# Nanobody designs against an anti-sigma factor antagonist

The target is an anti-sigma factor antagonist from Rhodospirillales, possibly a single domain of the full protein. The binder is a nanobody (VHH).

Target sequence: MHTHLESFSDSLVVTLSGRLTFAENGAFRQVVEDLAGSDRLAVVVDLGGLDFMDSAGMGLLLVARDVVAARGGHVSLRAAQGQVARMLRLAKFGDFFTLDFECAQV

Starting nanobody: DVQLQESGGGLVQAGGSLRLSCAASGSVDSLLAMGWWRQAPGKEREFVARITKKGRTGLADSVKGRFTISIDSAENTLALQMNRLKPEDTAVYYCFAILFGVYWGQGTQVTVSS

Predicted complex (target, then binder):
């Protein structure tokens, strides 16, 4: 898993690429630390670069949501596609996040 | 596990000051941030303030200029200095801690009389 964080005037964008599974738990700790330390209330997690996600990976996204919410912010998910988008729809993640799928559409 | 113990709440006249404390104990080595939420009777919970272990602060607009948040990193003890208190600040104040997840205290009552 590769991560990239970019701060904008009113938001923080976290870009995840590769795979988000249980094996990424250690690397995701750094994402959580960066989210806890940010001042941005609007956090966008861009999933467009993810090829695969399992139930453990979805749990990591829920940790990110809870951390941002505790400091008064909120998280939206963006650009999920393929297997990742199917997992989010099957798990009904619209109940837990604002879903902003402005992903490429054919 | 982390345990959070709040103290310092009470009754104060409008314009007065209070200092809340929240002591964190247990598995605190991975502590990233601490802060406060509040809930007034019949209202939704409201974010008050957060501080990271590195000292970065964030405060709600309704308390900026009146409240100061600090943390004693050696003792993992959070403090909220509340000055120029208003009746609208009356609420139960809940401490929280961020590690790999979020932990909550049981709350301490602050009552501001007019």
């Amino acid at each position: 898993m590769h991560t990239h964080l970019e701060s904008f005037s009113d938001s923080l964008v976290v870009t995840l690429s590769g795979r988000l599974t249980f094996a990424e738990n250690g690397a995701f700790r750094q994402v959580v630390e960066d989210l806890a330390g940010s001042d941005r209330l609007a956090v966008v997690v861009d999933l467009g670069g993810l090829d695969f996600m399992d139930s453990a990976g979805m749990g990591l996204l829920l940790v990110a949501r809870d951390v941002v919410a505790a400091r008064g912010g909120h998280v939206s998910l963006r650009a999920a596609q393929g297997q990742v988008a199917r997992m989010l729809r099957l798990a009904k993640f619209g109940d837990f996040f604002t879903l902003d799928f402005e992903c490429a559409q054919v | 596990d982390v345990q959070l113990q709040e103290s310092g709440g009470g009754l104060v006249q409008a314009g007065g000051s209070l200092r809340l404390s929240c002591a964190a104990s247990g598995s605190v080595d991975s502590l990233l941030a601490m802060g406060w939420w509040r809930q007034a009777p019949g209202k939704e919970r409201e974010f008050v303030a957060r501080i990271t272990k590195k000292g970065r602060t964030g405060l709600a607009d309704s308390v900026k200029g009146r409240f100061t948040i600090s943390i004693d990193s050696a003792e993992n003890t959070l403090a909220l200095q509340m000055n120029r208190l208003k009746p609208e600040d009356t609420a139960v104040y809940y401490c929280f801690a961020i590690l790999f997840g979020v932990y909550w205290g049981q709350g301490t009552q602050v009552t501001v009389s007019s």

The site covers two helical stretches of the target, N25 to G37 and L60 to R71, along with loop residues S38, D39 and G72. Numbering is sequential along each chain and follows no antibody scheme.

At the start, the binder's CDR1 residue L32 lies against target V32, E33 and A36, while CDR2 reaches the target loop around D39. CDR3 brings F96, I98, F100 and V102 to the helices, and framework residues W37 and F47 cover target A70 to G72.

Each design modifies the incumbent, the best sequence so far, and is compared with it. Every structure and binding effect here is computed, and however reasonable it looks, none has been measured.

## 1. S30G

S30G comes out ahead in the prediction. Neither serine nor glycine holds a lasting contact with the target at this CDR1 position, but binder R50 gains a hydrogen bond to the backbone of target A36. Glycine may let the loop settle differently, making the benefit indirect. This design becomes the incumbent.

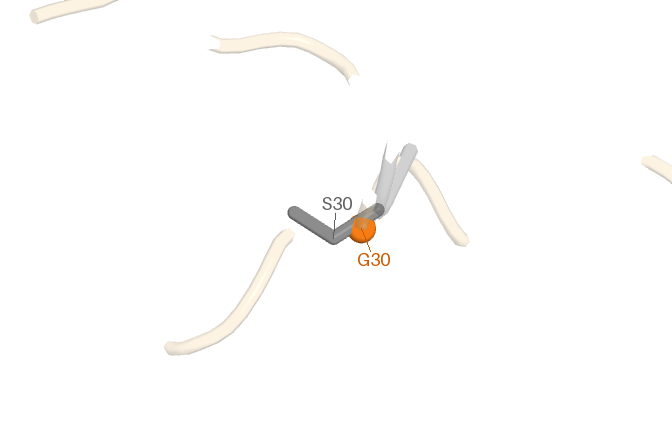
S30G is shown with no target residue close enough to draw; close-ups use gray for the old side chain, orange for the new and blue for the target. Each close-up shows one of several predicted models, with close polar atoms joined by dashes; some don't hold up in repeat predictions, and the text doesn't count them.

## 2. A33R+R56K

This pair is predicted to bind far worse. In the incumbent, CDR1 residue A33 makes no persistent contact and CDR2 residue R56 forms a salt bridge with target D39. With both changed, the nanobody cannot be placed reliably on the target. This design alone cannot separate the two effects, and the pair is dropped.

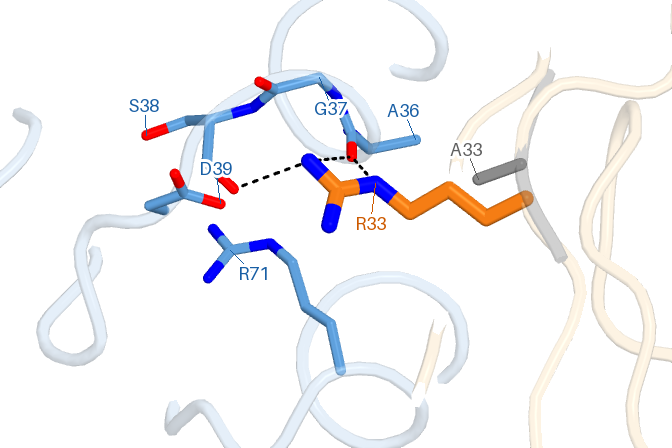
A33R is shown with target A36, G37, S38, D39 and R71.

## 3. A33M

A33M is predicted to weaken binding sharply. Replacing the small CDR1 alanine with methionine leaves no trustworthy model of the complex. With its present neighbours, the position may lack room for a long side chain, even an uncharged one. Alanine stays.

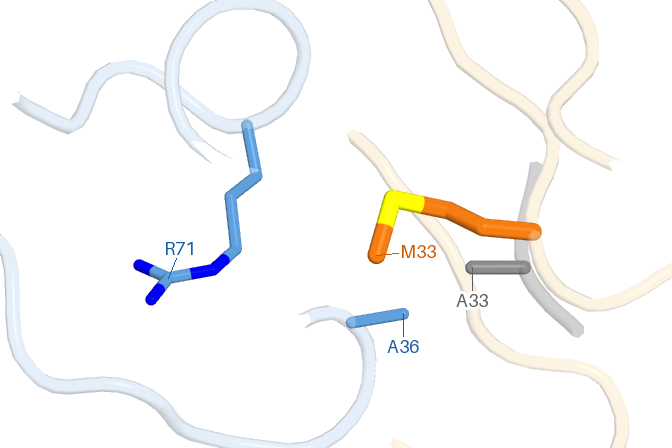
A33M is shown with target A36 and R71.

## 4. L99N

L99N comes out behind in the prediction. The CDR3 leucine only grazes target V32, and asparagine grazes target R29 instead. Next door, binder F100 loses its contact with target V63, so the cost may come from a shift in the loop. The incumbent is unchanged.

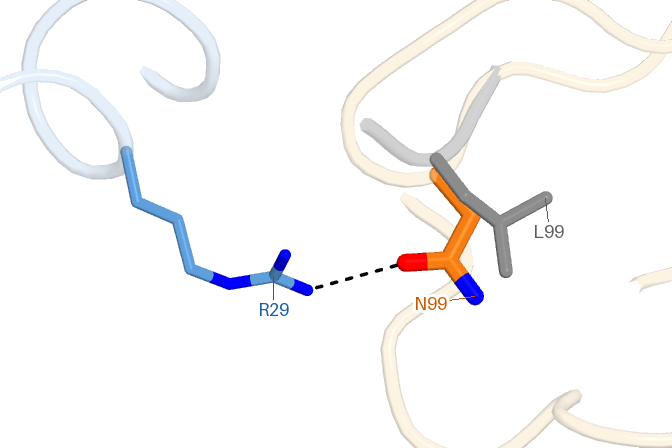
L99N is shown with target R29.

## 5. F96G

F96G is predicted to be very harmful. The phenylalanine at the base of CDR3 rests against target A70, and with glycine the binding arrangement becomes uncertain. Removing the ring probably takes away both a nonpolar cover for that alanine and support for the loop. F96 is retained.

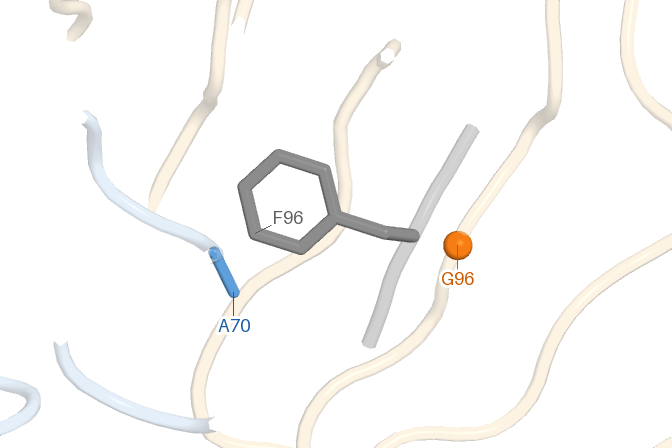
F96G is shown with target A70.

## 6. I98Q

With I98Q, the nanobody is predicted to bind much worse. The CDR3 isoleucine sits against target V67 and A70, whereas the glutamine version yields no dependable complex. These nonpolar side chains offer an amide no hydrogen-bonding partner, which may explain the result. The substitution is discarded.

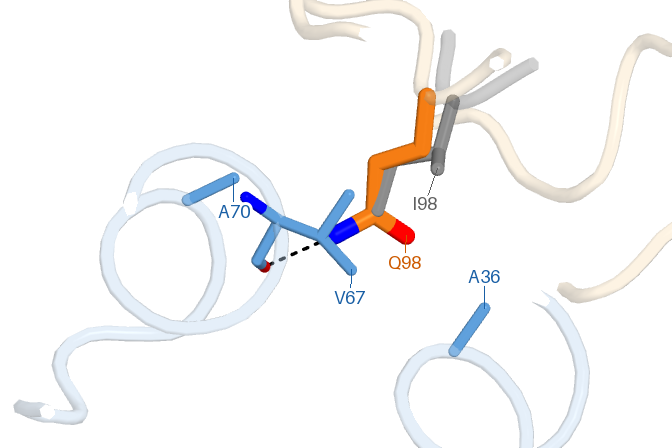
I98Q is shown with target A36, V67 and A70.

## 7. L99R

L99R is predicted to weaken binding. Leucine's light touch on target V32 gives way to a complex too uncertain to interpret. A long, charged side chain may disturb this part of CDR3, but the contacts do not establish a cause. Leucine remains.

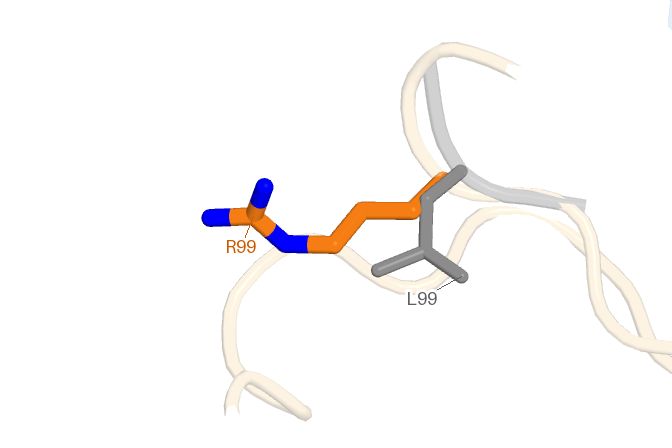
L99R is shown with no target residue near enough to draw.

## 8. R56K

On its own, R56K is predicted to be helpful. Arginine forms a salt bridge with target D39, while lysine lies against D39 and hydrogen-bonds to the backbone of target G37. It keeps a positive charge beside the acidic loop, and its smaller tip may fit there more easily. The result also points to A33R as the likely problem in design 2. K56 joins G30 in the incumbent.

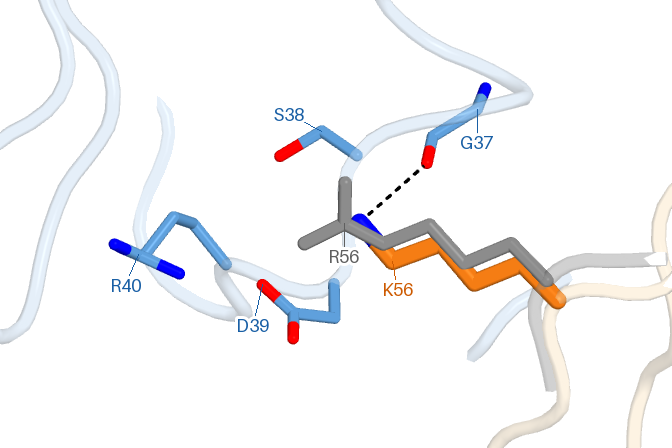
R56K is shown with target G37, S38, D39 and R40.

## 9. F100M

F100M is predicted to strengthen binding. The CDR3 phenylalanine spans target N25, R29, V32, L60 and V63, while methionine keeps only R29 and V32. Elsewhere, binder R50 gains a salt bridge with target D39, and binder K54 gains one with target E33. Binder L32, R50 and K56 lose close packing with target A36, R71 and D39, respectively.

A flexible, nonpolar side chain may let the nanobody sit in a way that favors the charge pairs, despite covering less of the target itself. M100 is carried forward.

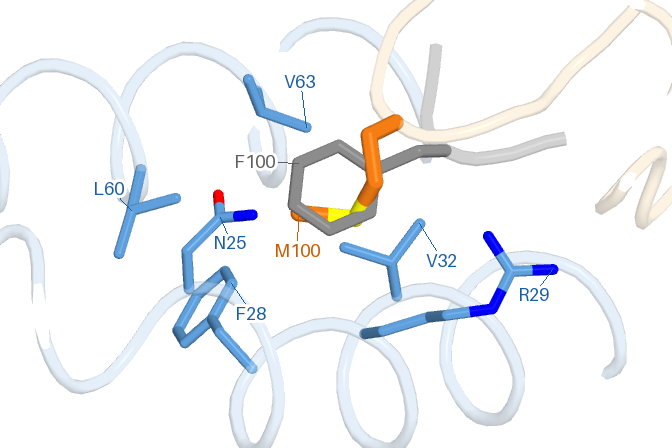
F100M is shown with target N25, F28, R29, V32, L60 and V63.

## 10. G101H

G101H comes out far behind in the prediction. The CDR3 glycine just brushes target V63, and histidine makes no lasting contact. The salt bridge that binder K56 makes with target D39 in the incumbent is also lost, suggesting that the disturbance spreads across the interface. Glycine is kept.

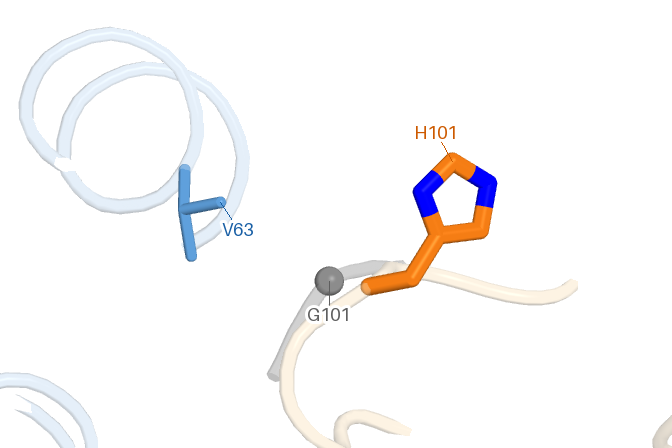
G101H is shown with target V63.

## 11. A33M

Repeated on the current incumbent, A33M is again predicted to be very harmful. The binder's alanine now lightly touches target A36, yet methionine still gives no reliable placement. The changes at binder positions 56 and 100 do not appear to have made room for it, and it is dropped.

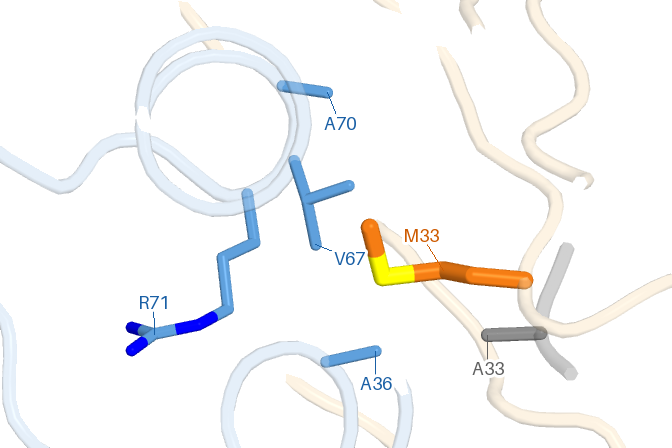
A33M is shown with target A36, V67, A70 and R71.

## 12. T52L

T52L is predicted to bind far worse. The CDR2 threonine skims target A36 and G37, and with leucine the complex cannot be modelled convincingly. The larger side chain may crowd the end of this target helix, or threonine's hydroxyl may help shape CDR2. T52 stays.

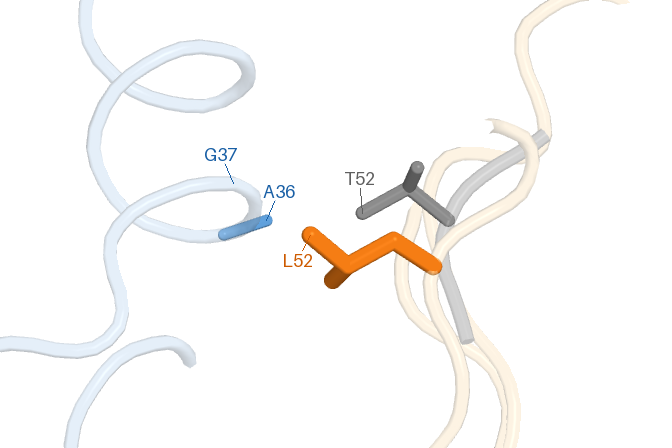
T52L is shown with target A36 and G37.

## 13. G30V

G30V is predicted to weaken binding greatly. The binder's backbone at this position hydrogen-bonds to target R29 with either residue, so the contacts do not explain the loss. Since glycine also outperforms serine, CDR1 may favor a backbone shape that side chains hinder. The incumbent keeps G30.

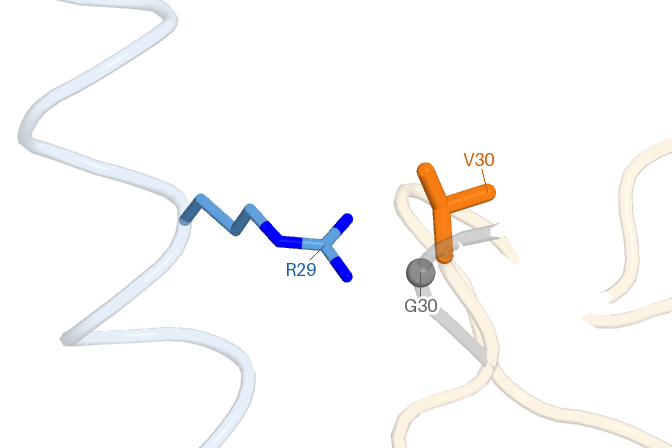
G30V is shown with target R29.

## 14. G101W

The prediction puts G101W far behind. Tryptophan presses against target V63, which glycine only brushes, but the added contact brings no overall benefit. Together with the histidine result, this suggests that CDR3 needs glycine's flexibility or small size here. The substitution is not kept.

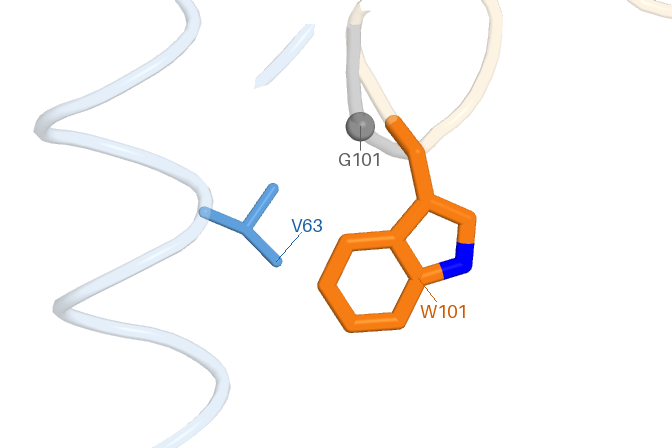
G101W is shown with target V63.

## 15. A33M+I98A

A33M+I98A comes out ahead in the prediction. Binder M33 now nestles against target A36, V67 and R71. Position 98, where isoleucine contacts target A36 and V67 in the incumbent, retains only a light touch on V67. Binder R50 regains packing with target R71, and binder M100 reaches target V63, although R50 and K56 both lose their salt bridges with target D39.

M33 takes over the patch that I98 covered, so shrinking the CDR3 residue probably makes room for the longer CDR1 residue. That would explain why A33M alone is predicted to be harmful in designs 3 and 11. I98A is not tested alone, leaving its separate effect unknown. Both substitutions enter the incumbent.

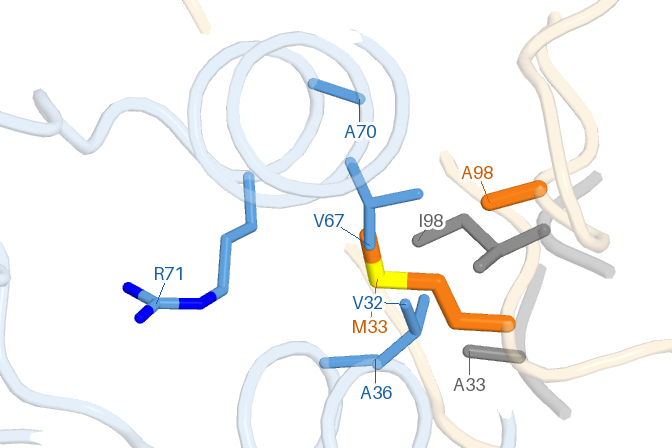
A33M+I98A is shown with target V32, A36, V67, A70 and R71.

## 16. F96L

F96L is predicted to bind worse. Leucine keeps the contact with target A70, but binder M33 loses its packing against target A36. The aromatic ring may help organize the surrounding side chains, a job that leucine does less well and glycine cannot do. F96 remains.

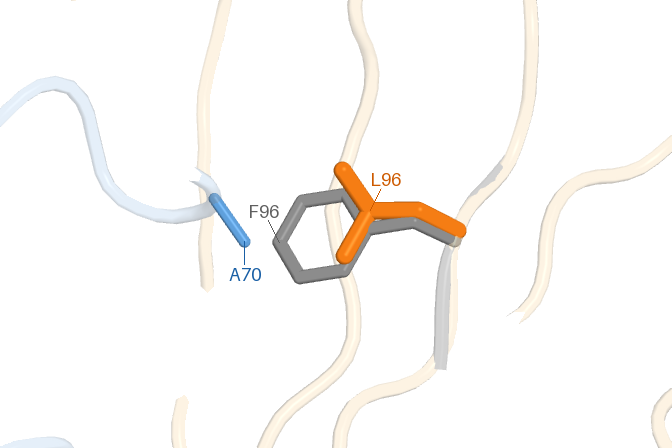
F96L is shown with target A70.

## 17. L99N

This time L99N is predicted to be harmless, with no clear gain. Both residues graze target V32 and V67, and asparagine also brushes target R29. The backbone of binder G30 regains a hydrogen bond to that arginine. The contrast with design 4 suggests that the effect at this position depends on its neighbours. The incumbent keeps leucine.

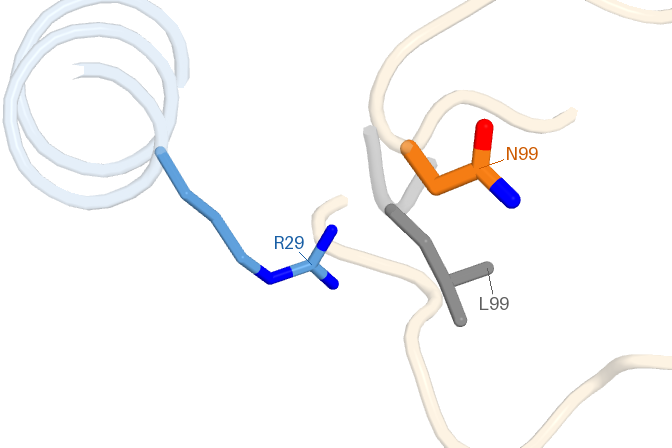
L99N is shown with target R29.

## 18. D29S

D29S leaves predicted binding about the same. Neither residue at this CDR1 position engages the target consistently, so the negative charge seems to matter little. Binder K56 recovers its salt bridge with target D39 without an evident advantage. The substitution is not adopted.

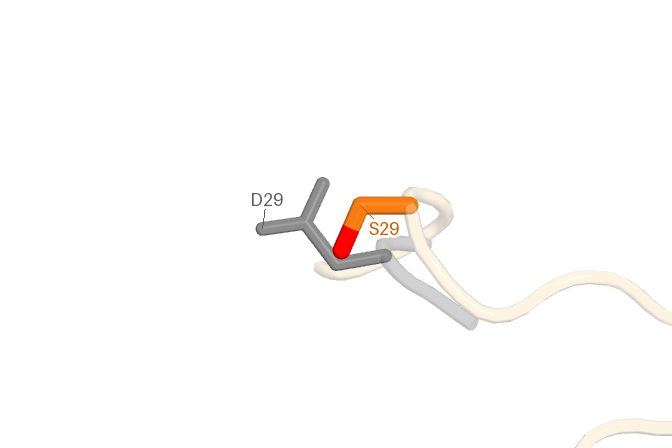
D29S is shown with no target residue within drawing range.

## The final design and what the target favors

Design 15 is the best overall, carrying S30G+A33M+R56K+I98A+F100M. It is predicted to bind far better than the starting nanobody, and its interface is modelled with confidence.

Final nanobody: DVQLQESGGGLVQAGGSLRLSCAASGSVDGLLMMGWWRQAPGKEREFVARITKKGKTGLADSVKGRFTISIDSAENTLALQMNRLKPEDTAVYYCFAALMGVYWGQGTQVTVSS

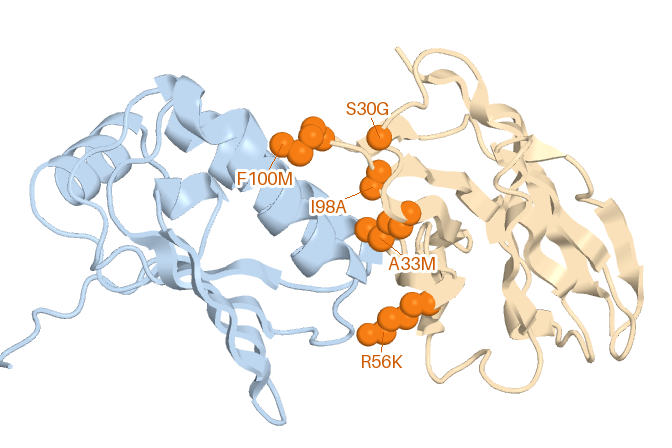
The final complex shows the target in pale blue, the binder in pale orange and the side chains that differ from the start as orange spheres.

The predictions favor a closely fitted nonpolar surface over the target helices. Binder L32 covers target V32, E33 and A36, while M33 meets target A36, V67 and R71. Methionine at binder position 33 is favored only when paired with the small A98. Flexible M100 is preferred to phenylalanine against target R29, V32 and V63.

Target A70 is surrounded by binder W37, F96 and V102, with W37 also hydrogen-bonding to its backbone and F47 covering neighbouring target R71 and G72. Of these binder positions only 96 is varied, and it favors the aromatic ring.

At the polar edge, the favored design uses positively charged CDR2 side chains. Binder R50 hydrogen-bonds to the backbone of target A36 and S38, despite sitting near the like charge of target R71. Binder K56 bonds to the backbone of target G37, and binder K53 pairs with target E33. A salt bridge to target D39 appears dispensable.

The predictions favor keeping glycine at binder positions 30 and 101 and threonine at 52. They argue against glutamine at 98, arginine at 99, and a long side chain at 33 while I98 is still in place. On this target, how well neighbouring side chains share space appears to matter more than how much contact any one of them makes.